The target is 2-amino-4-hydroxy-6-hydroxymethyldihydropteridine pyrophosphokinase from Omnitrophica bacterium: MAIVYIGIGSNVGDREAHIERALAELTESGITIRKQASVIETDPVGGPPQGRYLNSVCEAETELSPRALLAVLKNIEQAVGRSETVRNGPREIDLDILLYDEVVLESSDLIIPHPRMLDREFVMRPLREIAPQVAERITGASD

The starting design is a 73-residue minibinder: QAARAYMYALFYLRQLFRQGHPPSSPEARRAKRRFLAGRPFGDPRLRERFSREELERIWDRALRRHRRELAAQ

The predicted pose of the binder on its target:
């Protein structure tokens, strides 16, 4: 059983519905959601889309390996997008593995801790809300 | 950014320790060498931003934090 932190984002269509569906799909995949941060709305950074993001972070428990967890997240992203793509073009949910216990993993398709998380306030602010000691430890802020 | 390098160094040290490889082990020395080369972070430009000496100081800071954590157990 591992404790993981998953970044969640949506900026097209019914963003709240996309997030709710993704959380339900996580649970249906055997991932236990322990905490979910408040959903925040943020401006897109450097992106051409004009839509604002909804972002959150959840703390979850899983027996899945890091690679199996990645596969589940990619399937959920496709299921949410595929459902909406069938009719009127792509809709997206972004699911990122931020942390997987204290694992360090580097491969061509999976890097843990997430290489951009410390640069993203839309990740760090929700993370500090639900796991302030984890956020302090990974930044070294109290030392 | 230095905070990212620190995070990876600290997590490397913790992971190695859980695998039975203390900081003095050959495995930890190999991990330090990879860290100083900038490879384990998914950002190849880390070597362009930080000198080897800067990365060594960041590694040493993470090592001191890790040792304090072990002593508090």
């Amino acid at each position: 059983m591992a404790i993981v932190y998953i970044g969640i984002g949506s900026n097209v269509g019914d963003r709240e519905a996309h997030i709710e569906r993704a959380l339900a799909e996580l649970t249906e995949s055997g991932i236990t959601i322990r905490k979910q941060a408040s959903v925040i709305e943020t401006d897109p950074v450097g992106g051409p889309p004009q839509g604002r993001y909804l972002n959150s972070v959840c703390e979850a428990e899983t027996e899945l390996s890091p690679r199996a967890l990645l596969a589940v997240l990619k399937n959920i992203e496709q299921a949410v997008g595929r459902s909406e793509t069938v009719r009127n073009g792509p809709r997206e949910i972004d699911l990122d593995i931020l942390l997987y216990d204290e694992v360090v993993l580097e491969s061509s398709d999976l890097i843990i801790p997430h290489p951009r998380m410390l640069d993203r306030e839309f990740v760090m602010r929700p993370l500090r809300e639900i796991a302030p000691q984890v956020a302090e430890r990974i930044t070294g802020a109290s030392d | 950014q230095a905070a990212r390098a620190y995070m990876y160094a600290l997590f490397y040290l913790r992971q190695l320790f859980r695998q039975g490889h203390p900081p003095s082990s050959p495995e930890a020395r190999r991990a330090k060498r990879r860290f100083l080369a900038g490879r384990p972070f998914g950002d190849p430009r880390l070597r362009e931003r930080f000198s080897r000496e800067e990365l060594e100081r960041i590694w040493d800071r993470a090592l001191r934090r890790h040792r304090r954590e072990l002593a508090a157990q």

The site combines a hydrophobic patch (Leu99, Val104, Pro113, Leu118, Ile138) with charged residues, notably Glu102, Glu106, Glu136, Arg137 and Asp143. Binder helix 1 covers the patch, a binder loop meets Glu106, and helix 4 lies against the target's C-terminal segment. Throughout, residues numbered 99 or higher belong to the target and the rest to the binder.

All structures and changes in binding are predictions, not measurements. Each variant is made from, and compared with, the best design so far, called the template.

Tyr8→Arg with Phe11→Met, both in helix 1, is predicted to weaken binding. In the template, Tyr8 rests on Pro113 and hydrogen-bonds to its backbone, while Phe11 sits among Leu99, Glu102, Val104, Pro113 and Ile138. The variant cannot be placed reliably. Removing aromatic rings from a largely nonpolar surface is a plausible cause, although the two effects cannot be separated.

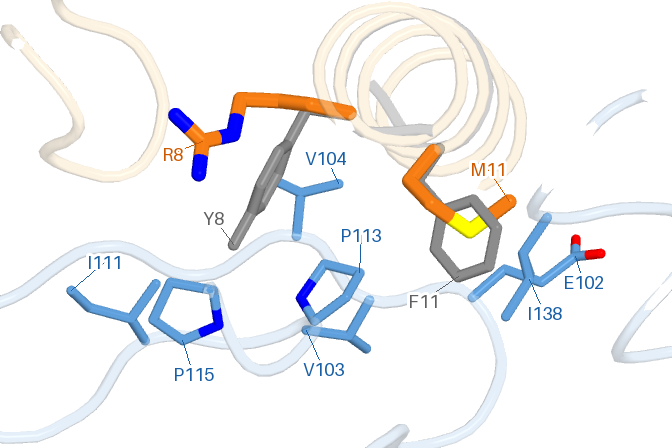
Tyr8→Arg and Phe11→Met overlaid on the template's pose, with old side chains gray, new ones orange and target residues, including Val104 and Pro113, blue. In every panel, a dashed line is a polar contact in that particular model; some don't hold up in repeat predictions, and the text doesn't count them.

Arg14→His, in helix 1, is predicted to strengthen binding. Arginine forms a salt bridge with Glu102 but lies near the like-charged Arg137. Histidine still touches Glu102 and hydrogen-bonds to Arg137, which also gains a salt bridge with binder Glu69. Relief of repulsion may outweigh the lost ion pair. This variant becomes the template.

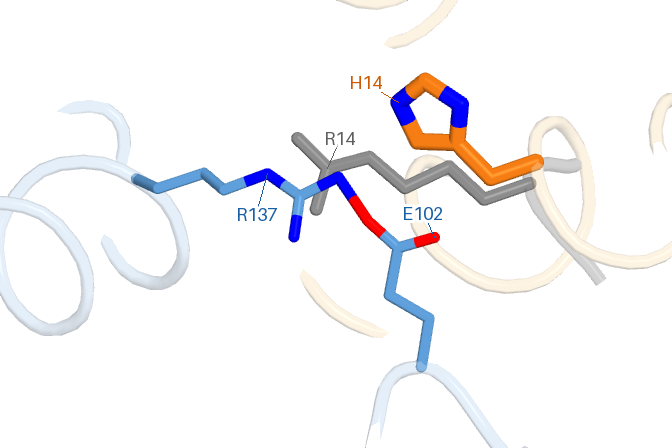
Arg14→His with target Glu102 and Arg137.

The helix 1 pair Arg4→Lys and Tyr6→Trp is superior by the score. Lysine preserves the hydrogen bond to the Pro115 backbone. Tryptophan trades tyrosine's hydrogen bond to Asp143 for one to the Arg137 backbone and lies across Thr139, Gly140 and Asp143. Binder Leu10 and Arg65 gain contact with Arg137 and Asp143, respectively. Neither substitution can be credited alone, and both are carried forward.

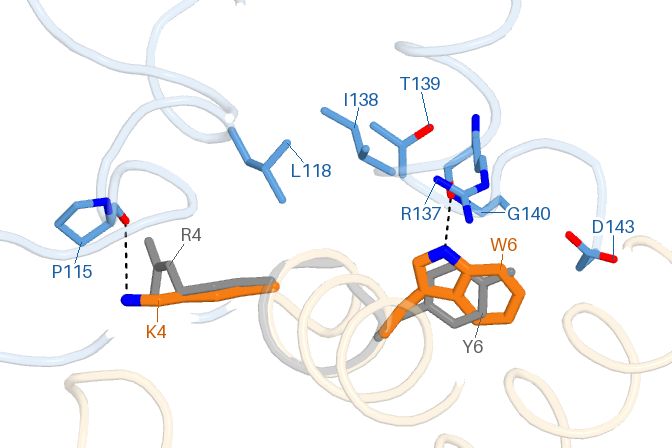
Arg4→Lys and Tyr6→Trp with target Pro115, Arg137, Thr139 and Asp143.

Arg65→Phe, in helix 4, is predicted to be severely damaging. Arginine forms salt bridges with Glu136 and Asp143, which a neutral ring cannot replace. Their loss may be why the model finds no dependable binding arrangement.

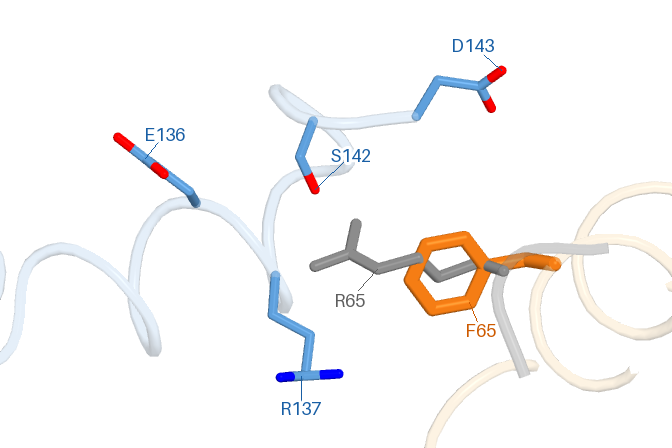
Arg65→Phe with target Glu136, Arg137 and Asp143.

With Trp6→Phe, the design is less likely to bind, by the model. Phenylalanine still meets Thr139 and Gly140, but loses the Asp143 contact and the hydrogen bond to the Arg137 backbone; binder Leu10 also parts from Arg137. Both the breadth of the indole and its NH donor probably matter, and Trp6 stays.

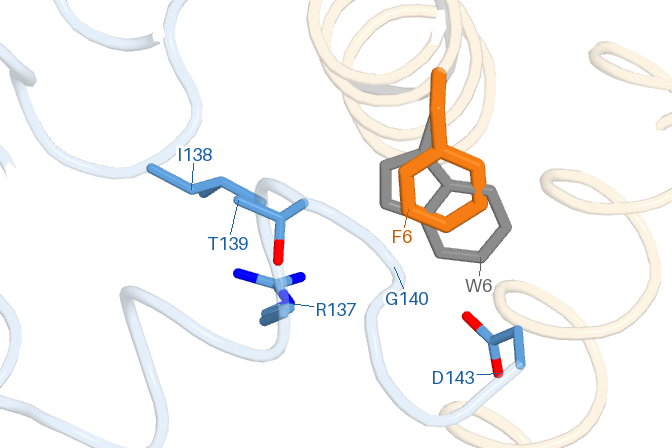
Trp6→Phe beside target Arg137, Thr139, Gly140 and Asp143.

Gln15→Tyr, in helix 1, is inferior by the score. The glutamine amide hydrogen-bonds to the Val104 backbone, whereas tyrosine leans against Val103. The ring's contact apparently does not repay the loss of a directional polar bond.

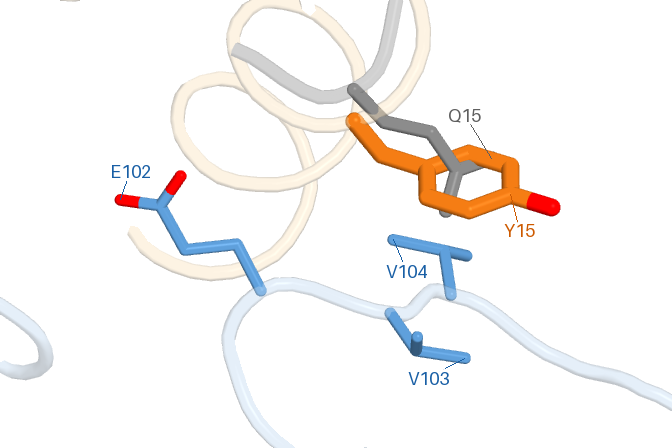
Gln15→Tyr with target Glu102, Val103 and Val104.

Glu69→Val, in helix 4, is predicted to weaken binding greatly. Glutamate lies against Arg137 and pairs with its charge, and the valine variant has no trustworthy pose. That salt bridge seems to be worth more than any relief from removing a negative charge near Glu102.

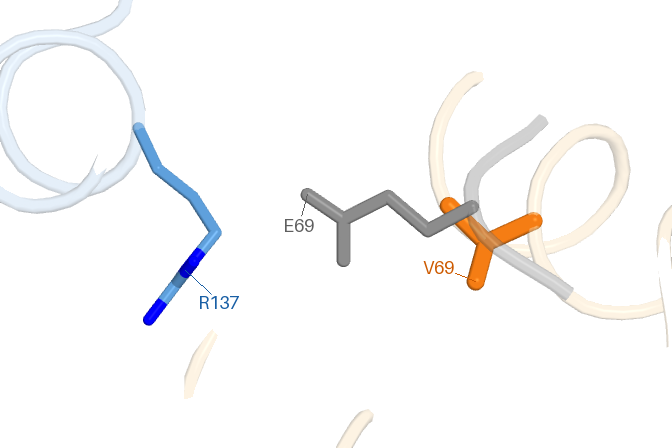
Glu69→Val beside target Arg137.

Phe11→Ile makes binding far less likely, by the model. Phenylalanine spans the patch from Leu99 and Val104 to Pro113 and Ile138, while with isoleucine the binder's placement becomes uncertain. Hydrophobicity alone appears insufficient, perhaps because a short, β-branched side chain cannot fill the space of a flat ring.

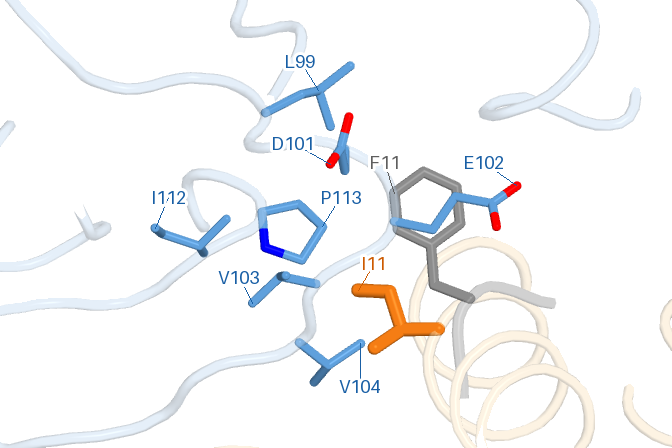
Phe11→Ile overlaid on the template's pose, near target Leu99, Val104 and Pro113.

His14→Ala is predicted to be advantageous. Alanine keeps the Glu102 contact but gives up the hydrogen bond to Arg137, which now lies near the like-charged binder Arg65. These contacts do not explain the gain, though a small residue may leave Arg137 more room. Ala14 enters the template.

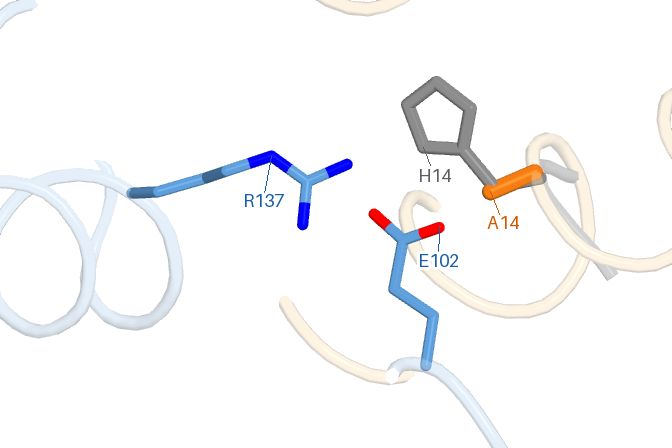
His14→Ala with target Glu102 and Arg137.

By the score, Arg65→Asn is far inferior. Asparagine hydrogen-bonds to Arg137, but the salt bridges to Glu136 and Asp143 disappear, and binder Glu69 no longer nestles against Arg137. A new contact between binder Phe41 and Val104 does not compensate. Polarity without charge or reach seems inadequate here.

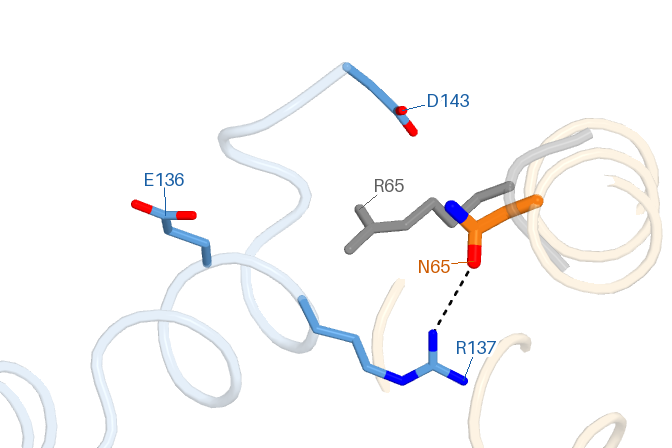
Arg65→Asn with target Glu136, Arg137 and Asp143.

Phe11→Tyr is predicted to be tolerated, with essentially no change in binding. The ring keeps its neighbours except Val104, which binder Gln15 and Phe41 now touch instead. This supports a need for aromatic shape, with no evident benefit from the hydroxyl. The template retains Phe11.

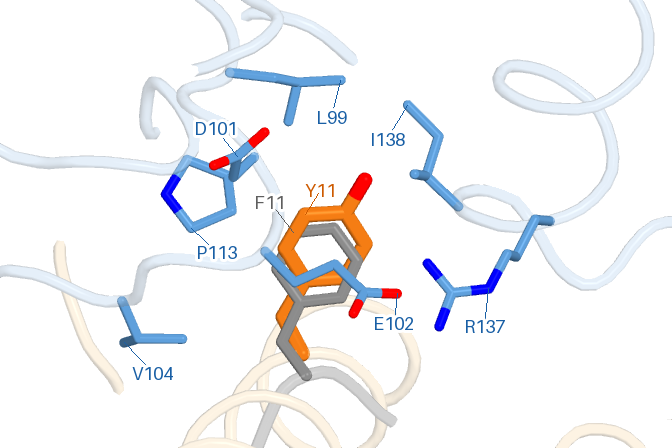
Phe11→Tyr among target Leu99, Glu102, Val104, Pro113 and Ile138.

Leu10→Lys, in helix 1, is predicted to be highly damaging. Leucine lies against Arg137, so lysine would bring a positive charge alongside another. Repulsion could explain why no reliable complex emerges.

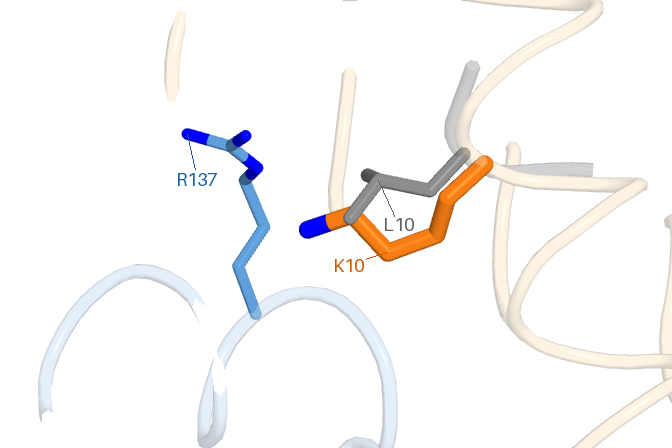
Leu10→Lys beside target Arg137.

Together, Ala3→Leu in helix 1 and Arg61→Ala in helix 4 are predicted to weaken binding. Ala3 only grazes Leu118, Ile138 and Thr139, and leucine makes firmer contact with Thr139. Shortening Arg61, however, removes its contact with Asp143. That loss may dominate, but either substitution could be responsible, and neither is kept.

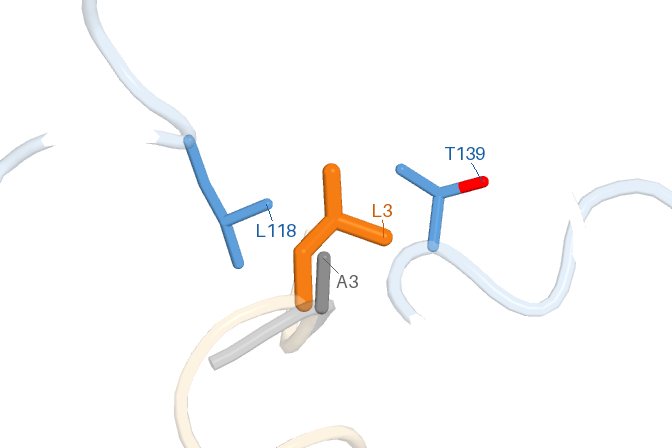
Ala3→Leu with target Leu118 and Thr139.

A variant combining Trp6→Phe and Ala14→Arg is much less likely to bind, by the model. Its pose is unresolved, but phenylalanine cannot make tryptophan's hydrogen bond to the Arg137 backbone, and arginine would return positive charge to that neighbourhood. Each residue is disfavoured in an earlier comparison, so their costs may accumulate.

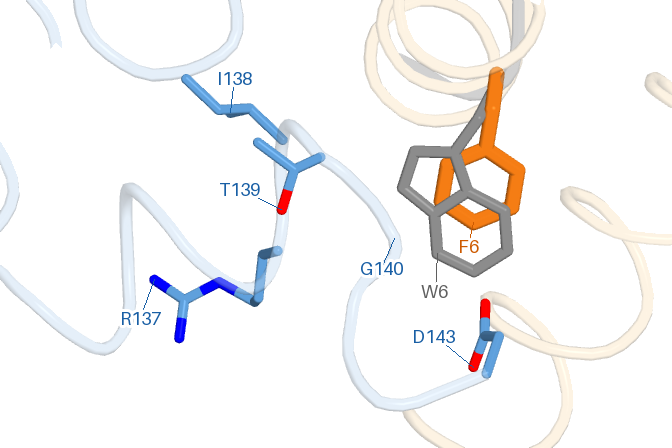
Trp6→Phe near target Arg137, Ile138, Thr139 and Asp143.

Pro23→Leu, in a binder loop, is equivalent to the template by the score. Neither residue makes lasting contact with the target, which fits the lack of effect. Proline remains.

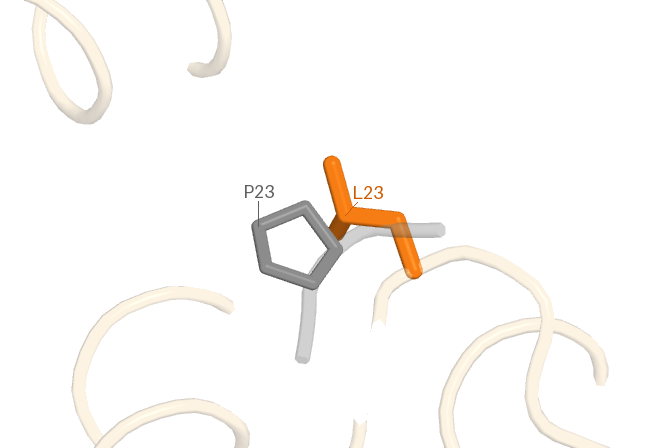
Pro23→Leu, with no target residue near enough to show.

Pairing Phe11→Met with Arg65→Lys is predicted to weaken binding sharply. Methionine reaches Glu102 and Pro113 but loses Leu99, Val104 and Ile138. Lysine keeps the salt bridge to Asp143 but not to Glu136. New contacts from binder Met7 to Met117 and from Arg61 to Asp143 do not compensate. Although chemically conservative, both substitutions thin the interface, and their shares of the cost are unknown.

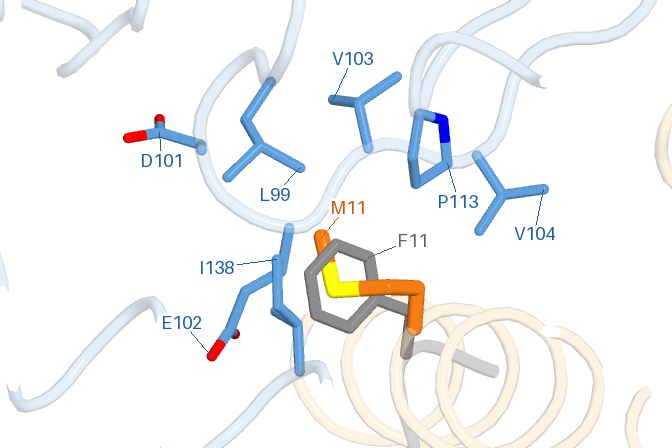
Phe11→Met among target Leu99, Glu102, Val104, Pro113 and Ile138.

The loop substitution Pro40→Gly makes binding more likely, by the model. Proline only brushes Glu106, and glycine makes similarly marginal contact with Val104 and Glu106, so direct contacts explain little. Greater backbone freedom may help the adjoining loop settle against Glu106. Gly40 is carried forward.

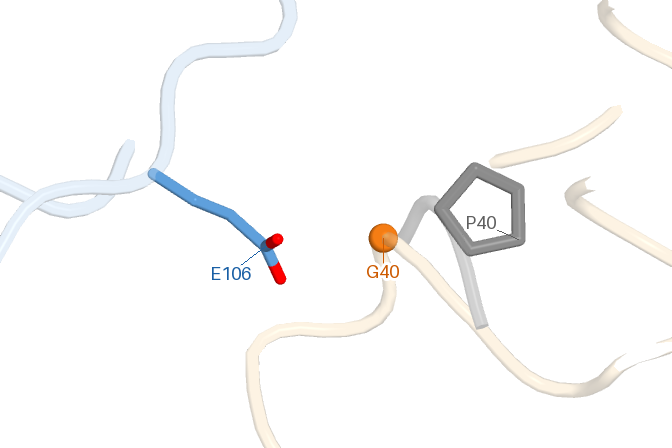
Pro40→Gly near target Glu106.

Leu70→Ala, in helix 4, is predicted to be damaging. Neither side chain engages the target consistently. Elsewhere, binder Tyr8 gains a hydrogen bond to the Pro113 backbone and Ala3 loses contact with Thr139. The cause is unclear and may lie in the binder's own packing.

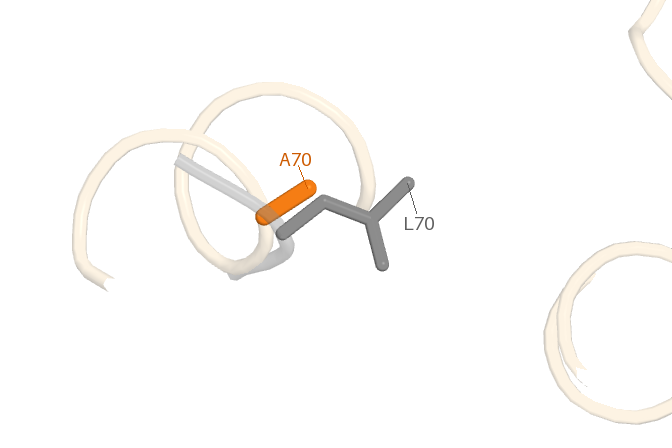
Leu70→Ala, with no target residue close enough to appear.

The double reversion Trp6→Tyr and Gly40→Pro is inferior by the score. Tyrosine still covers Ile138, Thr139 and Gly140, but hydrogen-bonds to Asp143 instead of the Arg137 backbone. Proline makes no sustained target contact, and several contacts elsewhere rearrange. Because restoring proline undoes an earlier gain, the effect of tyrosine alone is uncertain.

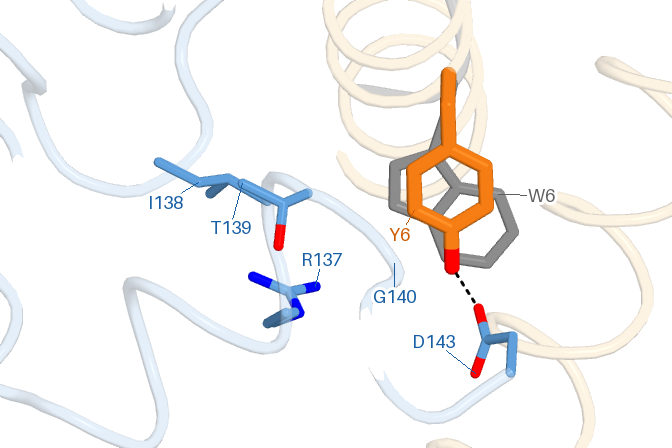
Trp6→Tyr with target Arg137, Ile138, Thr139, Gly140 and Asp143.

The best design overall carries Arg4→Lys, Tyr6→Trp, Arg14→Ala and Pro40→Gly. Its interface is modelled with confidence, and it is far superior to the starting design by the score: QAAKAWMYALFYLAQLFRQGHPPSSPEARRAKRRFLAGRGFGDPRLRERFSREELERIWDRALRRHRRELAAQ

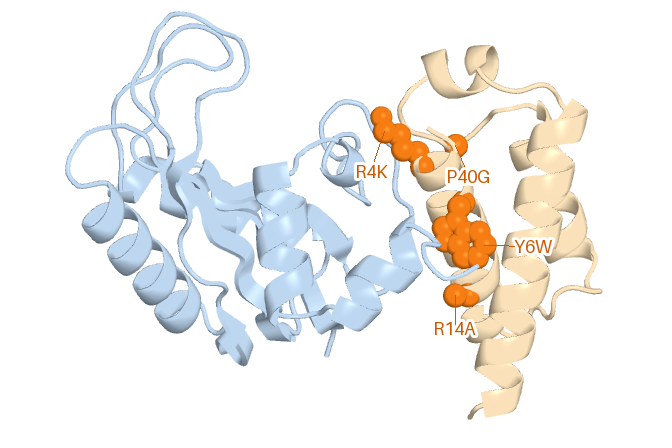
The final complex, with the target pale blue, the binder pale orange and side chains that differ from the start as orange spheres.

The predictions favour a binder that covers this target's hydrophobic patch with helix 1 and matches its C-terminal charges with helix 4. On helix 1, they call for an aromatic ring, Phe or Tyr, at position 11, and prefer Trp to Phe at position 6, where it can hydrogen-bond to the Arg137 backbone. Leu10 beside Arg137, a small Ala14 and a polar Gln15 are also preferred. Met7, Tyr8 and Tyr12 complete the modelled nonpolar face, and Lys4 and Arg18 pair with Asp119 and Glu102, although none of these is tested alone. On helix 4, the model favours Arg65 against Glu136 and Asp143, and Glu69 against Arg137. It also prefers flexible Gly at loop position 40 and Leu at position 70, despite their scant contact with the target. The changes it disfavours most consistently are positive charge at position 10 or 14, loss of the ring at position 11, and neutral replacements for Arg65 or Glu69.